Replacements in an antibody Fv modelled against bacterial leucine–tRNA ligase

The target was bacterial leucine–tRNA ligase, possibly a single domain of it.

Target sequence: MLVPIVPHVTEELWQLLGHQNLASDMSWPEFDPAIASEEEMTIVVQINGKLRSRMTVPVDESEEKIKADALADEKIKSMTAGMQIKKVIYVPKKLVNIVVTLSES

Starting Fv, numbered sequentially along each chain: VH: EVQLVESGGGVVQPGRSLRLSCAASGFTFSDYDMHWVRQAPGKGPEWVAVIEYDRGEKHSADSVKGRFTISRDNSFNTLYLQMNSLGPEDTAVYYCARYNNNYYELSEDNPRFFWGQGTLVTVSS VL: QSVLTQPPSVSGAPGQRVTISCTGSSSDSLNGLLIHWYQQLPGRAPKLLIFDNDVRPSGVPDRFSGSKSGTSASLAITGLQTEDEAYYYCQSEDDDGDGLVFGGGTKVTVL

All structures and binding effects described here were computed rather than measured.

(1) With VH Y104P + VL N31A in place, predicted binding rose sharply. In CDR-H3, proline gave up the tyrosine's packing on target K87 and I89. In CDR-L1, N31 had only grazed target T42 and R54, whereas A31 packed on T42 and hydrogen-bonded to R54 through its backbone. VH Y53 lost a hydrogen bond to target N48. The small alanine may have let CDR-L1 settle closer, although neither replacement was tested alone. This mutant became the running best.

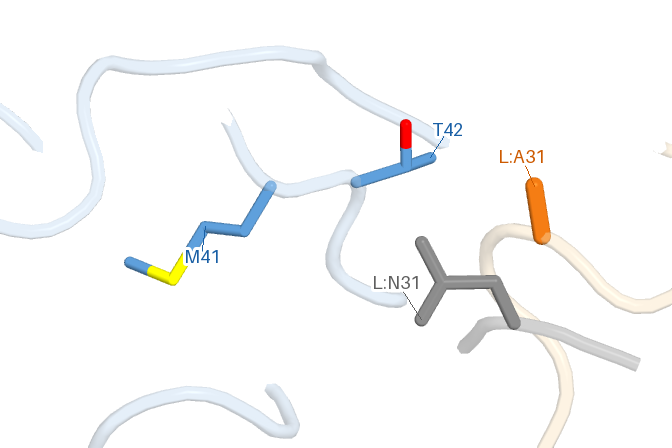
VL N31A beside target M41 and T42, with the old side chain gray, the new one orange and target residues blue. Dashes in these pictures mark polar contacts in a single prediction; some don't hold up in repeat predictions, and the text doesn't count them.

(2) With VL A31L in place, the binder was predicted to underperform the running best. Leucine kept the backbone hydrogen bond to target R54 but no longer packed on T42, suggesting that a methyl group fitted there better than a larger side chain. A31 was retained.

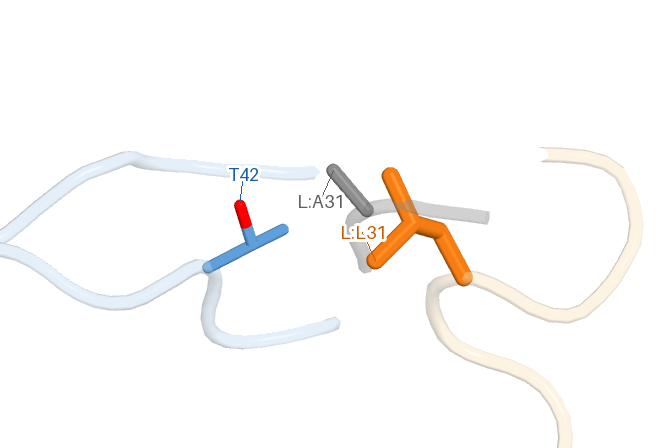
VL A31L beside target T42.

(3) The VH N101S + VL G32L + VL D52E + VL D98Y variant showed far poorer predicted binding and was discarded. It could not be placed reliably on the target. Previously, VH N101 and VL D52 had made backbone hydrogen bonds to target G49 and K94, respectively, and VL D98 a salt bridge to R52. Losing that charge, or adding bulk where VL G32 lay near target T42–V44, may have contributed.

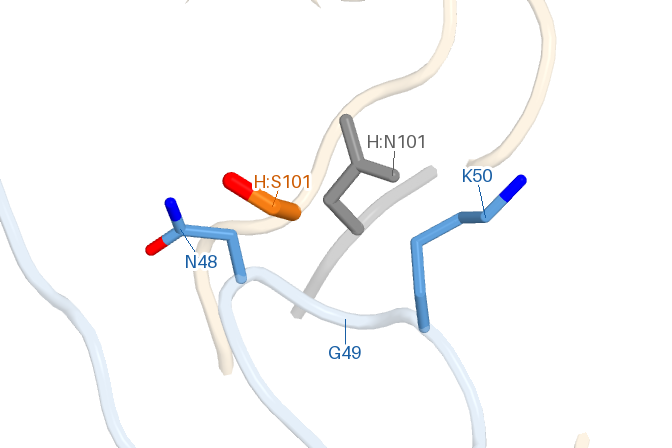
VH N101S with target N48, G49 and K50.

(4) With VL L34Y + VL E93K in place, predicted binding fell steeply, and the mutant was dropped. No dependable binding mode emerged. L34 (CDR-L1) had lightly touched target V44, Q46, K94 and L95, and E93 (CDR-L3) had brushed G49 and L51. The tyrosine may have been too large, or the lysine repelled by nearby target K50 and R52.

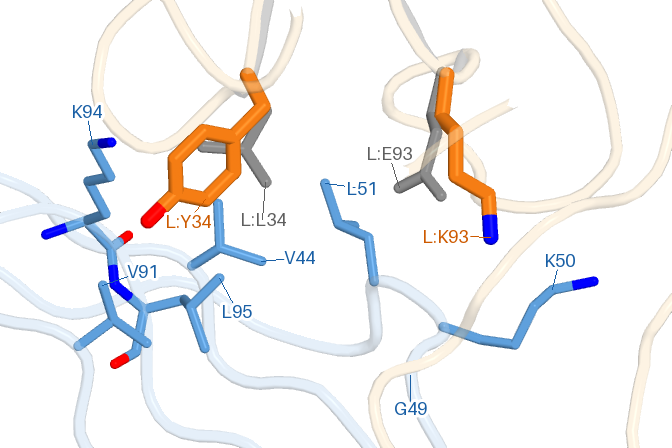
VL L34Y + VL E93K laid onto the earlier pose, near target V44, K50, L51, K94 and L95.

(5) With VH N101Y + VH R112T + VL L33G + VL D52N in place, the modelled binder fell far short of the running best, which was kept. VH Y101 packed on target G49, but both it and VH Y99 lacked the earlier hydrogen bonds to that backbone. VH T112 lost the arginine's faint contacts, while VL N52 still bonded to target K94. VL G33 lost the leucine's packing on target R54, and VL A31 left T42. These losses apparently outweighed the gains, which included a salt bridge from VH E105 to target K87.

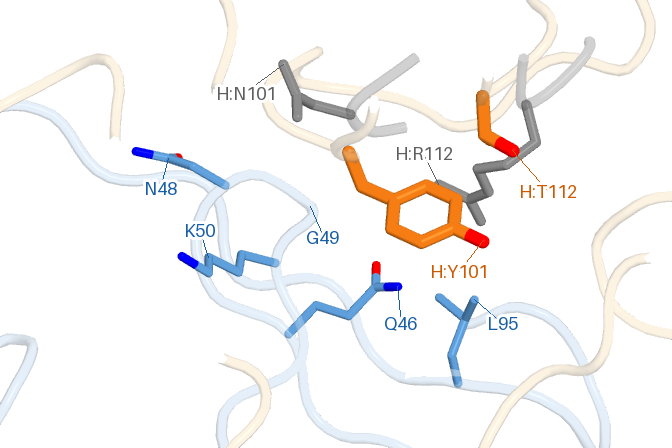
VH N101Y + VH R112T near target Q46, N48, G49, K50 and L95.

(6) The VL L33N variant showed poorer predicted binding. This CDR-L1 position traded packing on target R54 for a hydrogen bond to it, and VL L34 gained packing on K94. Arginine offers a nonpolar stem as well as a charged tip, and covering it was probably worth more than an exposed hydrogen bond competing with water. L33 stayed.

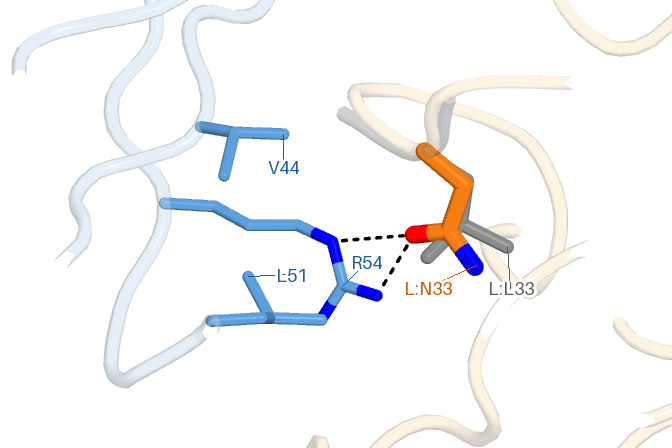
VL L33N near target V44, L51 and R54, with the old binder laid onto the new pose.

(7) With VL E93Y + VL D95E in place, predicted binding fell. The Fv adopted a different pose, in which Y93 packed on target G49 and K50, and E95 formed a salt bridge with K94 instead of the aspartate's with R54. The new CDR-L3 contacts thus accompanied a rearranged interface and did not simply add to the old one. Neither replacement was kept.

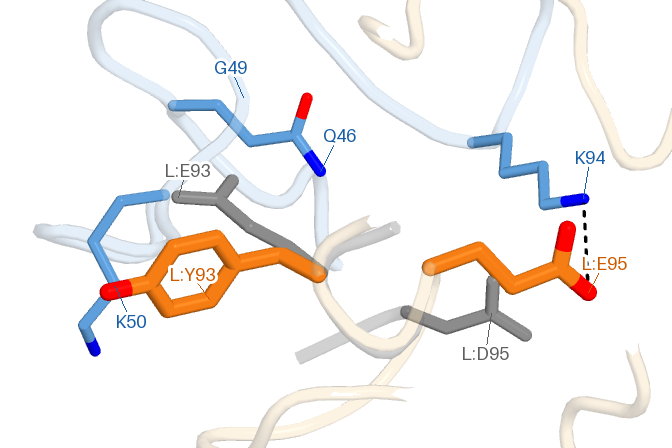
VL E93Y + VL D95E near target Q46, G49, K50 and K94, with the old binder laid onto the new pose.

(8) With VL E93R + VL D96Y + VL G97R + VL D98N in place, the binder was predicted to trail the running best by a wide margin, and its position was uncertain. These CDR-L3 residues had faced target G49–R52, with D98 salt-bridged to R52. Removing three acids and adding two arginines plausibly set the loop against this basic stretch. The mutant was rejected.

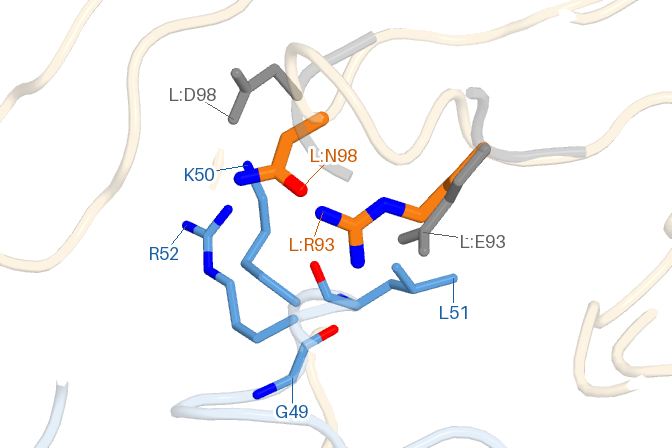
VL E93R + VL D98N laid onto the earlier pose, near target G49, K50, L51 and R52.

(9) The VH D33F variant showed far poorer predicted binding, with no convincing placement on the target. D33 in CDR-H1 had formed a salt bridge with target K50. Phenylalanine removed the lysine's partner and added bulk, and the effect of this single replacement suggested that the pair anchored the interface. D33 was retained.

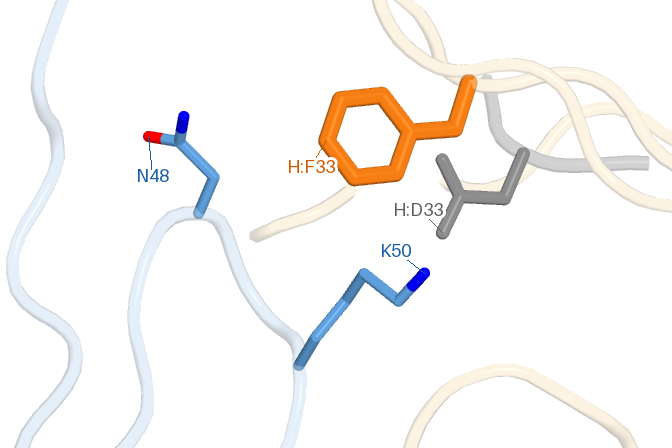
VH D33F with target N48 and K50.

(10) With VH N101S + VL S29I in place, predicted binding declined. VH S101 packed on target G49 in place of the earlier backbone-to-backbone hydrogen bond, while VL I29 only skimmed target R54, as serine had. The lost bond was a possible cause, but the two effects could not be separated. The running best was unchanged.

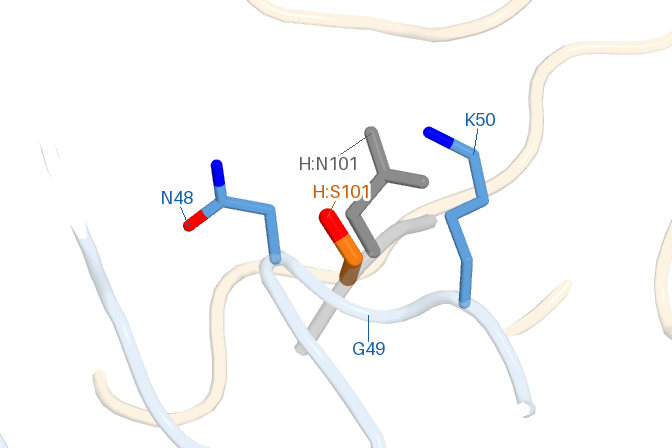
VH N101S beside target N48, G49 and K50.

(11) With VH D54F in place, the binder was predicted to outbind the running best. The CDR-H2 aspartate had hydrogen-bonded to target N48, whereas phenylalanine packed on M83, V100, T101 and L102. Burying an aromatic ring against this largely nonpolar patch probably more than repaid the lost bond. F54 was carried forward.

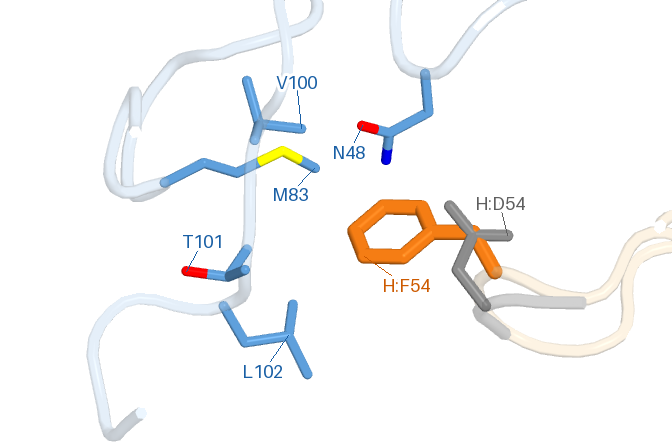
VH D54F with target N48, M83, V100, T101 and L102.

(12) The VH Y53L + VH Y103D + VL L34W + VL D52S variant showed much poorer predicted binding and was set aside. The model gave no trustworthy complex. VH Y53 had packed on target N48 and VH Y103 on I89, while VL L34 and D52 had both engaged target K94. A charge beside nonpolar I89 or a bulky tryptophan beside K94 could have been costly, but no single cause was isolated.

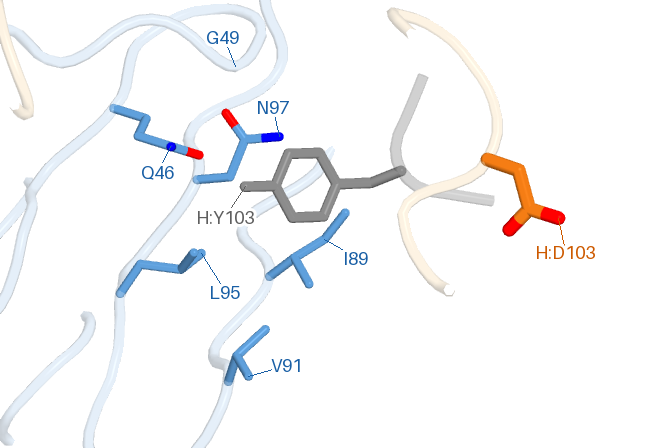
VH Y103D laid onto the earlier pose, near target I89, V91, L95 and N97.

(13) With VH N101G in place, predicted binding stayed about level. In the running best, N101 had hydrogen-bonded to the backbone of target N48, and glycine instead used its own backbone to bond to target N97. The asparagine side chain therefore seemed dispensable when another bond could form. With no gain, N101 remained.

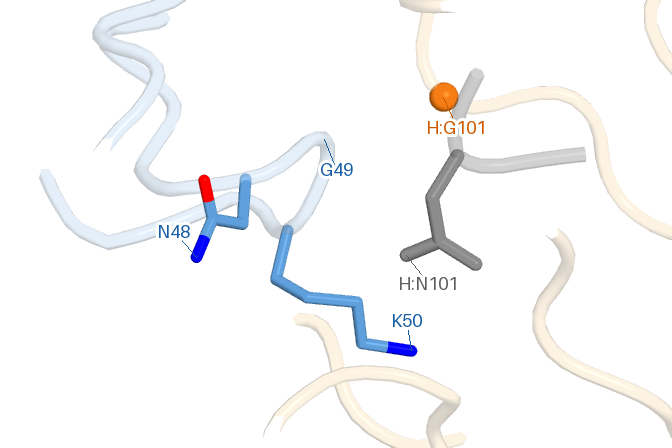
VH N101G near target N48, G49 and K50.

(14) With VH Y103I + VL V55I + VL E93D + VL D95E in place, the modelled binder outperformed the running best. VH I103 kept the packing on target I89 and added N97, and VH P104 also reached I89. VL I55, like valine, barely met target K94. VL D93 packed on target L51, where glutamate had held no stable contact. VL E95 lost the salt bridge to target R54, while VL S29 gained a backbone hydrogen bond to that residue. Closer packing may have explained the gain, though credit could not be divided. All four replacements were carried forward.

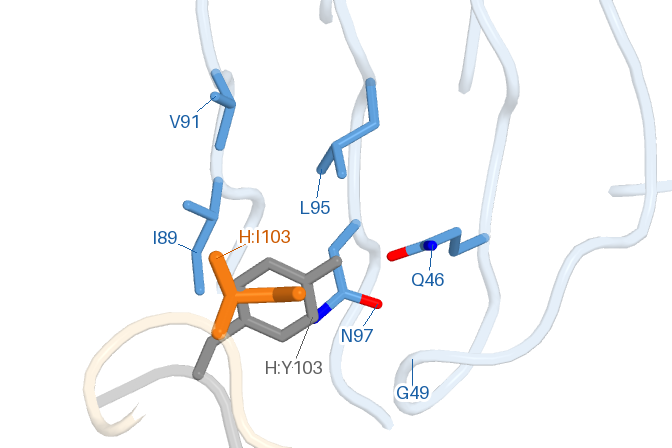
VH Y103I near target Q46, I89, V91, L95 and N97.

(15) The VL L34I + VL D54Y variant showed far poorer predicted binding and was not kept. L34 had packed on target K94, and D54 in CDR-L2 had formed a salt bridge with it. In an altered pose, I34 only brushed target N48 and G49, and Y54 made no lasting contact. Releasing both holds on K94 may have let the Fv shift.

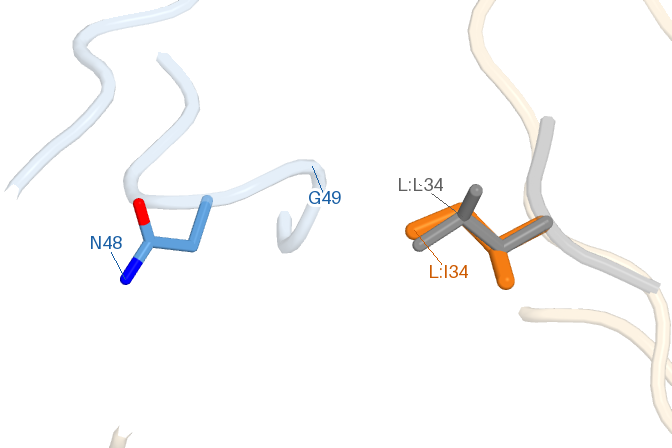
VL L34I near target N48 and G49, with the old binder laid onto the new pose.

(16) With VH F54Q in place, predicted binding fell. Glutamine restored a hydrogen bond to target N48 but abandoned the packing on M83, V100, T101 and L102. As with aspartate, a polar contact seemed a poor substitute for covering that patch. F54 was retained.

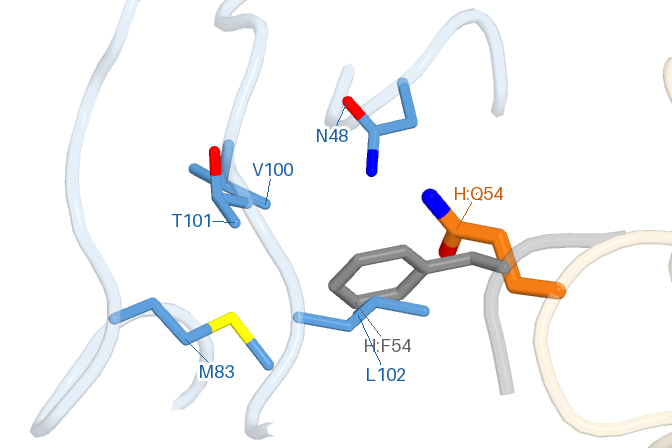
VH F54Q with target N48, M83, V100, T101 and L102.

The best design overall was mutant 14, carrying VH D54F + Y103I + Y104P and VL N31A + V55I + E93D + D95E. Its interface was confidently modelled, and its predicted binding far exceeded that of the starting Fv.

Final sequence: VH: EVQLVESGGGVVQPGRSLRLSCAASGFTFSDYDMHWVRQAPGKGPEWVAVIEYFRGEKHSADSVKGRFTISRDNSFNTLYLQMNSLGPEDTAVYYCARYNNNIPELSEDNPRFFWGQGTLVTVSS VL: QSVLTQPPSVSGAPGQRVTISCTGSSSDSLAGLLIHWYQQLPGRAPKLLIFDNDIRPSGVPDRFSGSKSGTSASLAITGLQTEDEAYYYCQSDDEDGDGLVFGGGTKVTVL

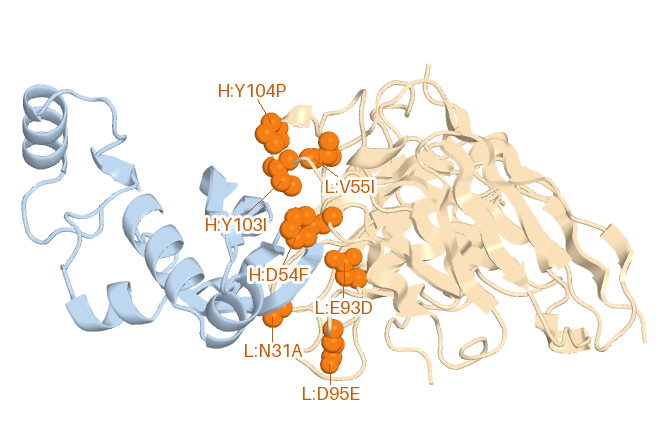
The final complex, with the target pale blue, the binder pale orange and side chains differing from the start as orange spheres.

The predictions favored acidic partners for the target's basic residues: VH D33 for K50, VH E52 and VL D98 for R52, and VL D54 for K94. Of these, only VH D33 was replaced on its own. They also favored nonpolar packing, with aromatic VH F54 on the target's M83/V100/T101/L102 patch, small VL A31 against T42, and VL L33 along R54. Less directly supported were VH I103 and P104 on target I89, VL L34 on K94, and hydrogen bonds from CDR-H3 to the N48–G49 loop backbone. The changes to avoid, by these predictions, were bulk at VL 31, loss of the acid at VH 33, and trading packing for a hydrogen bond at VH 54 or VL 33. Positive charge in CDR-L3 also appeared unfavorable, although it was only tested alongside other replacements.